User: How does a small protein hold on to a surface that combines an exposed strand edge and greasy side chains with a rim of arginines and histidines? That is the problem posed by this site on a universal stress protein from Streptomyces clavuligerus.

The target sequence is PRRPRAVAVPSRDLCGAVVLGLDANAPDDGPIMFAFEAAARRGTALRVVHGWSLPPYFAYGLPPDPELNEELGRAESAVLQEALRPWRQKYPPVEVIADALPGKAADLLVSAARETDAALLVVGRRIRRATRFGGRIGSVTHAVLHHSTVPVAVVPHP

The starting design, a 63-residue minibinder, is MEWERPEEFVREMREIGYEVEVVSESENYVVLRMKKGNLELYAVAGPGAFIVQKDEEEVLKLL

Here is the predicted structure of the unmutated complex.
């Protein structure tokens, strides 16, 4: 057999978790703080999802490279952990489950919320500050609003 | 902590194609109905965020 067996993990009740969508390469304080405070207030876990993109192997005429994919995943996970470090220090009681996953961010977020029967899915919106046309709802947030089966907190940030 | 201002949010949702209507308003809250095609969403202004969901009855419980 290829692998003897996955380590048995005790069943945990993640029901009612707060799920946060985060671009770890451009983290925004507002949505992060909102999600940590919501999880702390509820006494629940906070699941943070950072979606990242695989290289476009097919578009370049290249075969997939699993070793490169794994290396990129480790790099994205490291960026996510570093982005969360100050927030974990500020909110020590909050259990954080952070995942850097390849895929479309909205799909990952909606799936994560469903899997944990989340009480709340947190996403950001950039507010108007310096542009003539103001802020807008980004494509990830728009897709989450369309597909989510749980309440969505849309949190402003500069 | 400030309640979210509905005017900016309403403009932003309209810019991505939603028809937005204020269906309830008081000193302490605003409830929006937002429609695009067959999709109908409800939003209530809360401290620091708009809370959006599909079930009108669930939104009213937030009040």

Expert: It has to satisfy backbone, nonpolar and charged groups together. The starting binder pairs its fourth strand with target Val152 and Val154, and lays its first helix against target Arg125, Ile137 and Leu145. All structures and changes in binding described here are computed, with none measured experimentally.

User: What does F50L do in that fourth strand?

Expert: Binder Phe50 makes a backbone hydrogen bond to target Val154. The mutation is predicted to destabilize the complex. Leucine keeps that bond, but binder Glu12 stops packing against target Arg125. Leucine may support the surrounding structure less well.

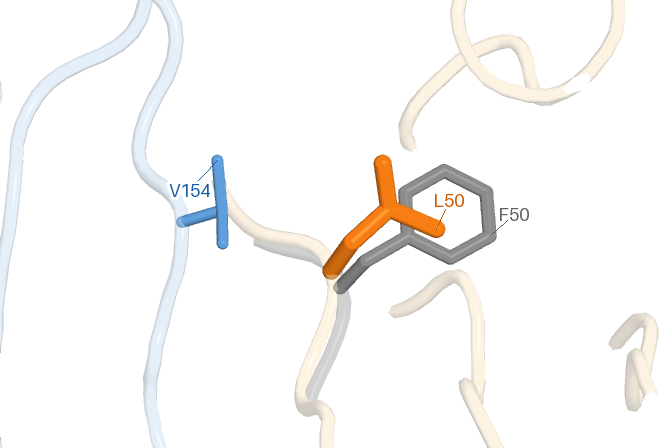
F50L is shown near target Val154, with the old side chain gray, the new one orange and target residues blue. In every panel, a dashed line is a polar contact in that particular model; a bond that most other predictions lack is treated as absent in the text.

User: What about E4M with E12W?

Expert: Binder Glu4, in a loop, and Glu12, in the first helix, both form salt bridges with target Arg125. Glu4 also touches target Pro156, and Glu12 lies against target Gly135, Arg136 and Ile137. The calculation strongly disfavors this candidate, and gives it no reliable bound arrangement. Removing acids beside an arginine-rich stretch is a plausible cause, though neither mutation can be blamed individually.

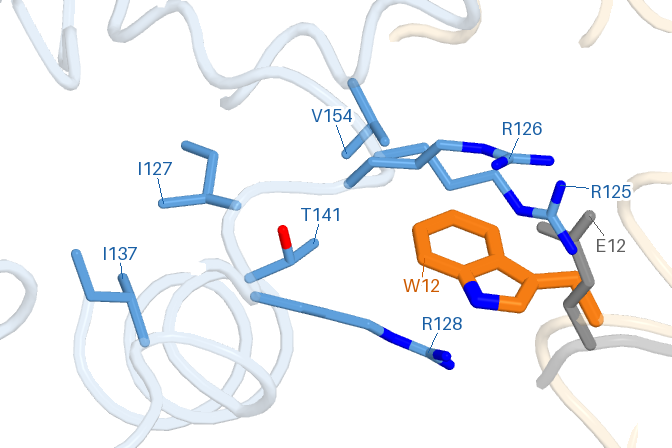
E12W is shown with target residues including Arg125, Ile127, Arg128 and Ile137.

User: And F9P, in the same helix?

Expert: Binder Phe9 rests on target Arg125 and Val154. Proline is predicted to destabilize the complex greatly, leaving the binder's placement uncertain. It removes a broad packing surface and a backbone NH, so both the contact and the helix probably suffer.

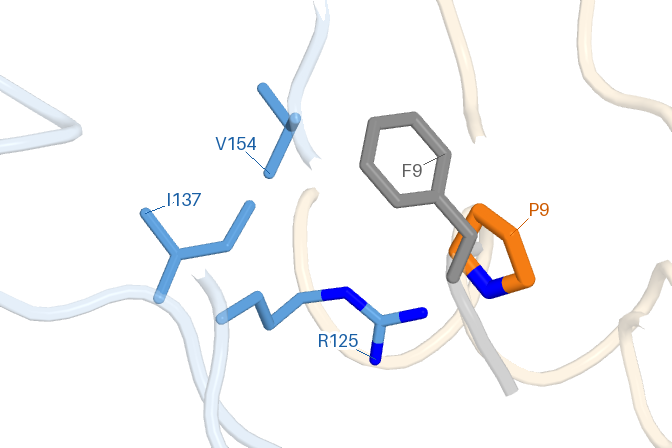
F9P is shown with target Arg125, Ile137 and Val154.

User: How does R11S with G46A fare?

Expert: Neither binder Arg11, in the first helix, nor Gly46, in the third strand, touches the target consistently. The pair is favored by the calculation and becomes the baseline. The new residues make no lasting contact either, so the interface offers no direct explanation. Less positive charge or a stiffer strand might help.

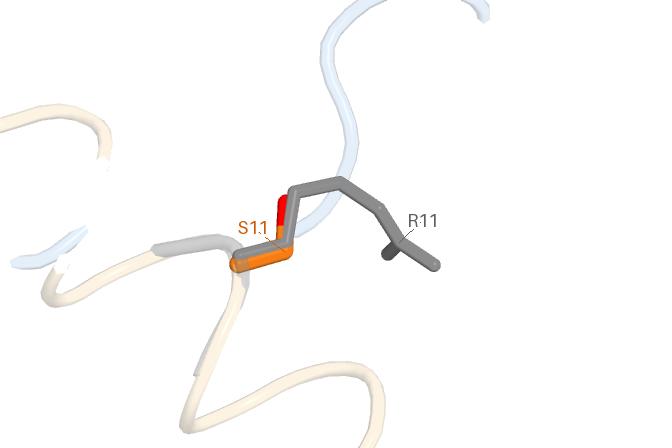
R11S is shown, with no target residue close enough to draw.

User: What happens with Q53A?

Expert: Binder Gln53, in the fourth strand, sits against target Pro151. Alanine is predicted to stabilize the complex and is carried forward. It keeps that contact, and binder Leu62 now reaches the same proline. A smaller side chain may let the binder's second helix close in on the nonpolar ring.

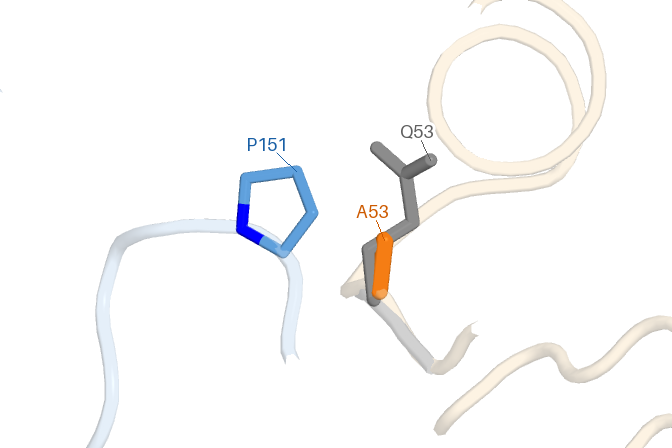
Q53A is shown beside target Pro151.

User: What if L41R puts a charge in the third strand?

Expert: Binder Leu41 packs against target Leu145. Predicted stability is essentially unchanged, so the baseline stays. Arginine hydrogen-bonds to the backbone of target Leu145, His146 and Ser148, while binder Lys36 replaces Tyr18 as a hydrogen-bond partner of target His142. The polar gains may simply offset the lost packing.

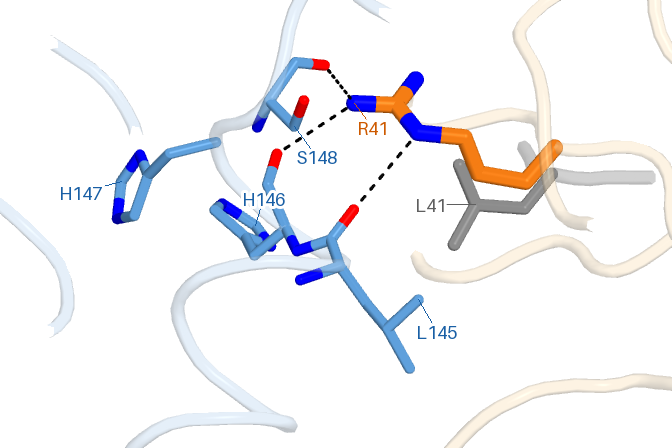
L41R is shown with target Leu145, His146, His147 and Ser148.

User: How about L39P with P47A?

Expert: Both lie in the binder's third strand, where Leu39 leans on target His146 and Pro47 grazes target Phe34. This candidate is heavily disfavored by the calculation. Neither replacement holds a target contact, and binder Met1 loses target Phe34, among other losses. Proline may distort the strand, but its effect cannot be separated from that of P47A.

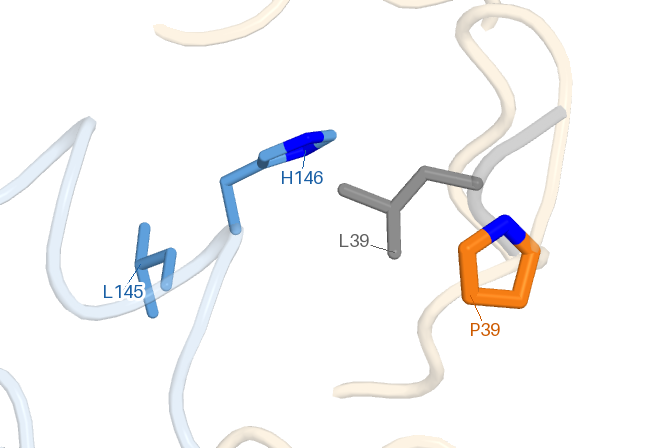
L39P is shown near target Leu145 and His146.

User: Suppose L41R is combined with F50I?

Expert: In the baseline, binder Leu41 touches target Leu145 and Phe50 bonds to the backbone of target Val154. Together the mutations are predicted to stabilize the complex, and both enter the baseline. Arg41 hydrogen-bonds to the backbone of target Leu145 and His146, and Ile50 preserves the strand pairing. Binder Phe9 gains target Leu145, although Glu4 loses its salt bridge. Since L41R alone was neutral, the gain probably comes from strand-friendly isoleucine or from the combination.

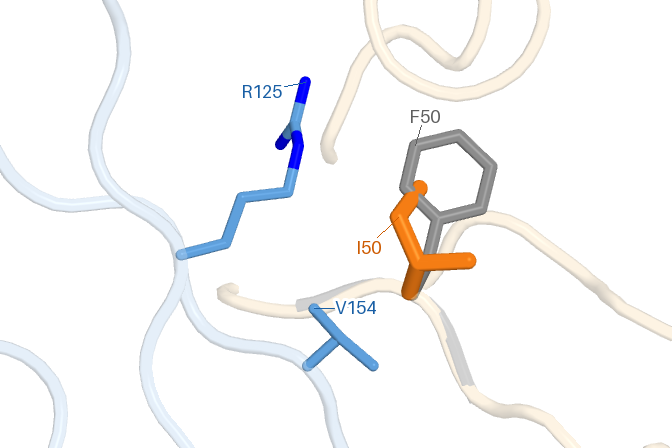
F50I is shown with target Arg125 and Val154.

User: What do P47K and A53I do?

Expert: Binder Pro47 only brushes target Phe34, while Ala53 contacts target Pro151. A large destabilization is predicted. Ile53 still meets the proline, but Lys47 finds no stable partner, and binder Met1, Phe9 and Tyr18 each lose a contact. Extra bulk at 53 or a loosened turn near 47 could shift the binder.

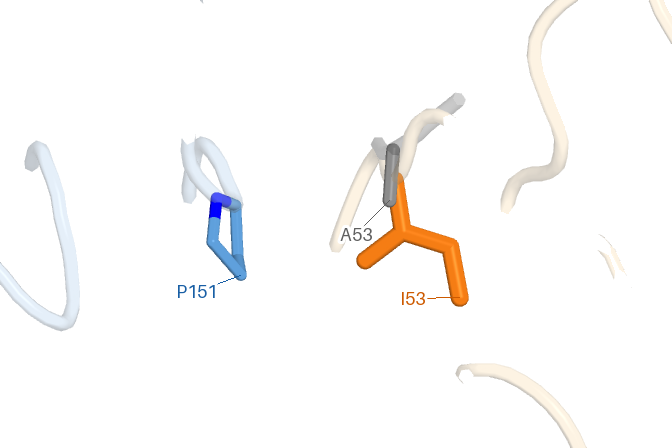
A53I is shown beside target Pro151.

User: And the smaller step of I16V?

Expert: Binder Ile16, in the first helix, lies against target His142. The calculation finds little difference, and Ile16 stays. Valine touches both target Ile137 and His142, while binder Tyr18 loses its hydrogen bond to that histidine. Either branched side chain seems adequate.

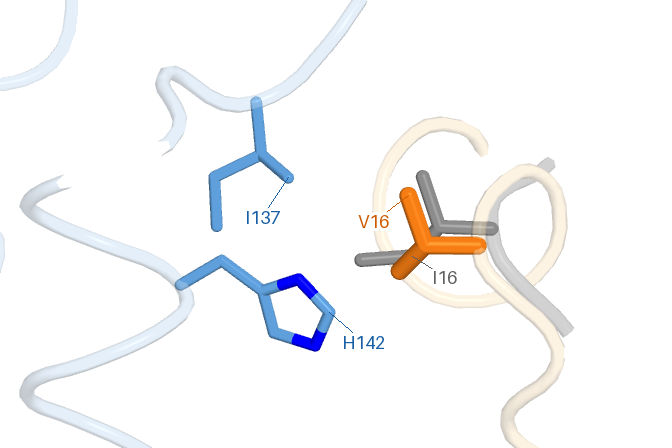
I16V is shown with target Ile137 and His142.

User: What comes of M13L with G48M?

Expert: Binder Met13, in the first helix, spans target Ile137 and Leu145. Gly48, in a loop, lightly touches target Phe34, Val155 and Pro156. The pair is predicted to destabilize the complex severely. Leu13 keeps only target Ile137, and Met48 takes up target Phe34 as binder Met1 loses it. Binder Phe9 also leaves target Leu145. Shorter reach at 13 or crowding at 48 could be responsible.

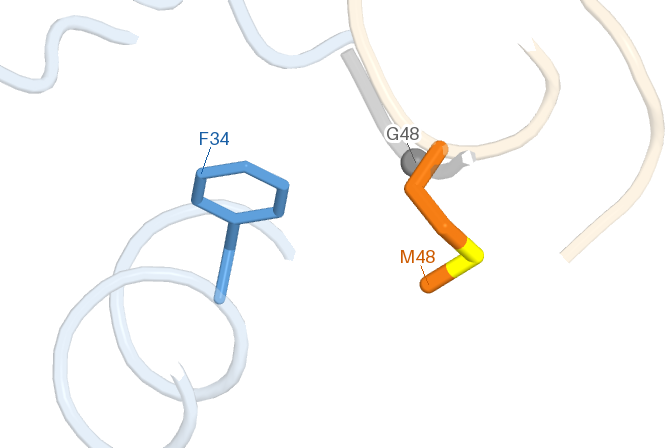
G48M is shown beside target Phe34.

User: What about I50V with E58P?

Expert: Binder Ile50 pairs with target Val154, and Glu58, in the second helix, skims target Pro151. The calculation disfavors this candidate by a wide margin. Both contacts survive and binder Lys54 gains target Thr149, but Met1 and Phe9 lose packing. A proline-disrupted helix is a reasonable suspect, though valine is not tested separately.

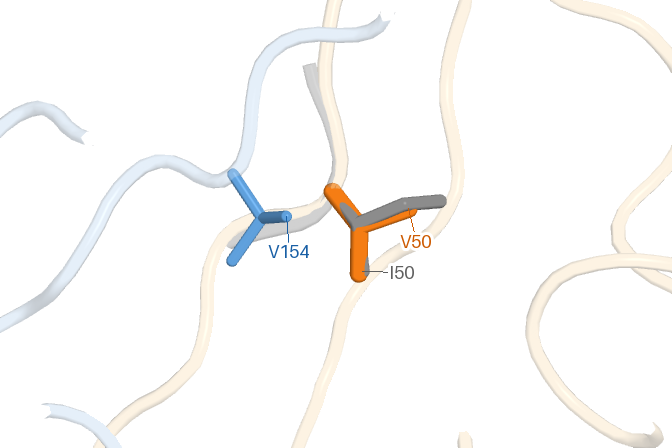
I50V is shown near target Val154.

User: Does M1Q matter?

Expert: Binder Met1, at the start of the chain, rests on target Phe34. Glutamine leaves predicted stability about level, and the baseline is kept. It makes only glancing contact with the ring, suggesting that this terminal packing contributes little.

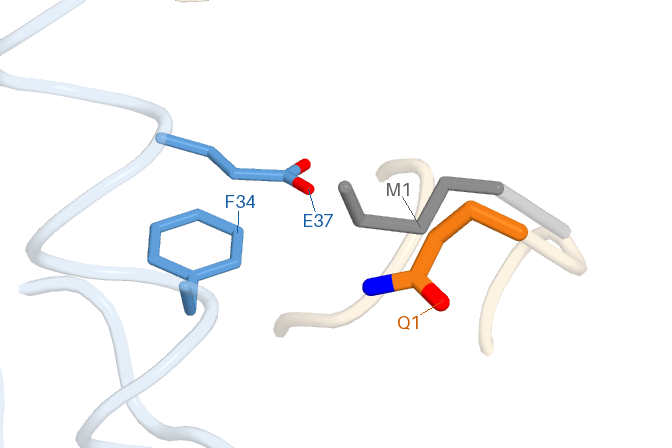
M1Q is shown with target Phe34 and Glu37.

User: What about reversing a charge with E8K?

Expert: Binder Glu8, in the first helix, forms a salt bridge with target Arg129. Lysine is disfavored by the calculation. It settles against target Arg125, placing like charges together, and binder Phe9 loses target Arg125 and Leu145. Trading attraction for repulsion likely displaces the helix.

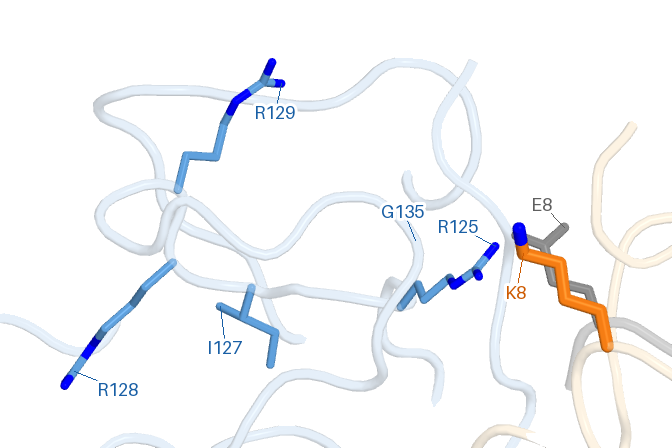
E8K is shown with target residues including Arg125, Arg128 and Arg129.

User: How do E4F and R41H fare together?

Expert: Binder Glu4 touches target Pro156, and Arg41 bonds to the backbone of target Leu145 and His146. These mutations are predicted to destabilize the complex substantially. Phe4 keeps the proline contact, but His41 reaches only target Leu145, and binder Phe9 and Tyr18 lose contacts. Histidine's shorter reach and the missing acid may both contribute.

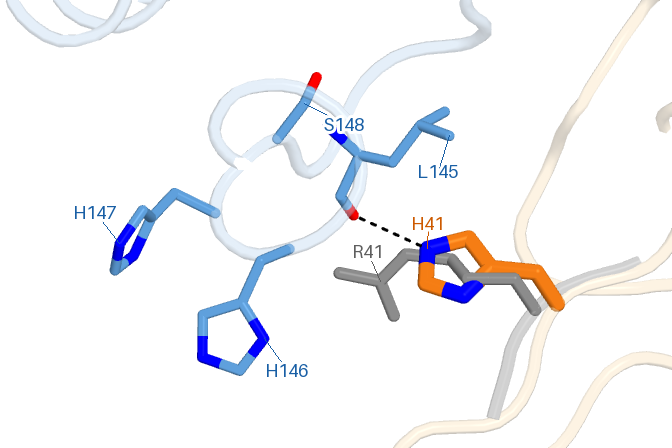
R41H is shown with target Leu145, His146, His147 and Ser148.

User: And I50S?

Expert: Binder Ile50 supplies the backbone bond to target Val154. The calculation disfavors serine, although that bond persists. Binder Phe9 moves from target Arg125 and Leu145 to Val154, and Glu4 regains its salt bridge. Every variant at 50 keeps the backbone bond, so the differences probably reflect how each side chain supports nearby packing.

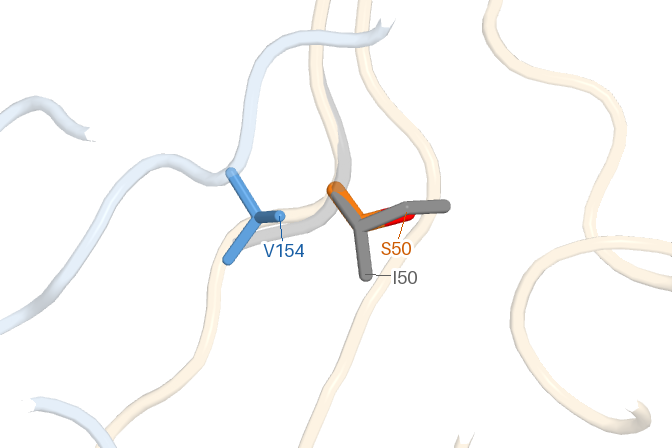
I50S is shown near target Val154.

User: What does E4N with L39A give?

Expert: Binder Glu4 lies against target Pro156, and Leu39 against target His146. The predicted result is a far less stable complex. Asn4 retains its contact, but Ala39 hardly reaches the histidine, and binder Met1, Phe9 and Tyr18 each lose an interaction. Reduced packing at 39 or lost charge at 4 could explain it.

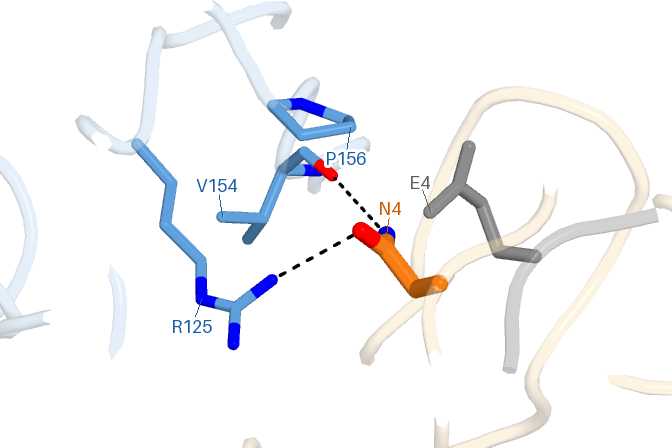
E4N is shown with target Arg125, Val154 and Pro156.

User: Which design comes out best overall?

Expert: The baseline carrying R11S, L41R, G46A, F50I and Q53A is strongly favored over the start, with a confidently predicted interface.

Its sequence is MEWERPEEFVSEMREIGYEVEVVSESENYVVLRMKKGNLERYAVAAPGAIIVAKDEEEVLKLL

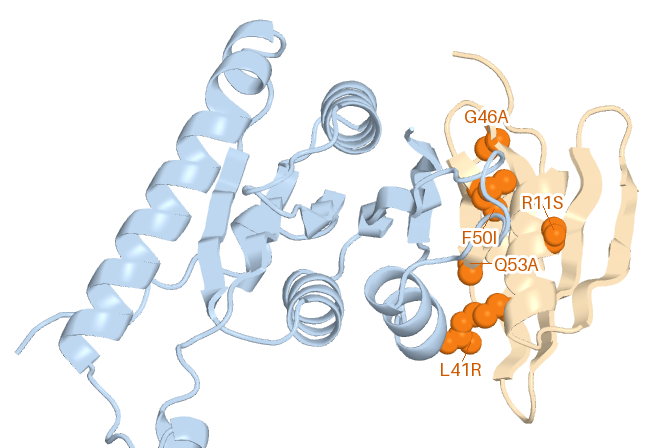
The final complex is shown with the target pale blue, the binder pale orange and the mutated side chains as orange spheres.

User: So what does this target want from a binder?

Expert: The predictions favor a strand whose backbone pairs with target Val152 and Val154 through binder positions 52 and 50. Isoleucine suits 50 alongside Arg41, which reaches the backbone of target Leu145 and His146. Alanine at 53 appears to leave room for binder Leu62 at target Pro151.

The favored designs also cover target Ile137 and Leu145 with binder Phe9 and Met13, meet target His142 with a branched residue at 16, and place binder Leu39 against target His146. Acids at binder positions 8 and 12 complement target Arg129 and Arg125.

The predictions argue against lysine at 8, proline at 9, and leucine or serine at 50. Replacing binder Glu4 or Leu39, adding bulk at 48 or 53, and putting proline at 58 also look risky, though that evidence comes only from paired mutations.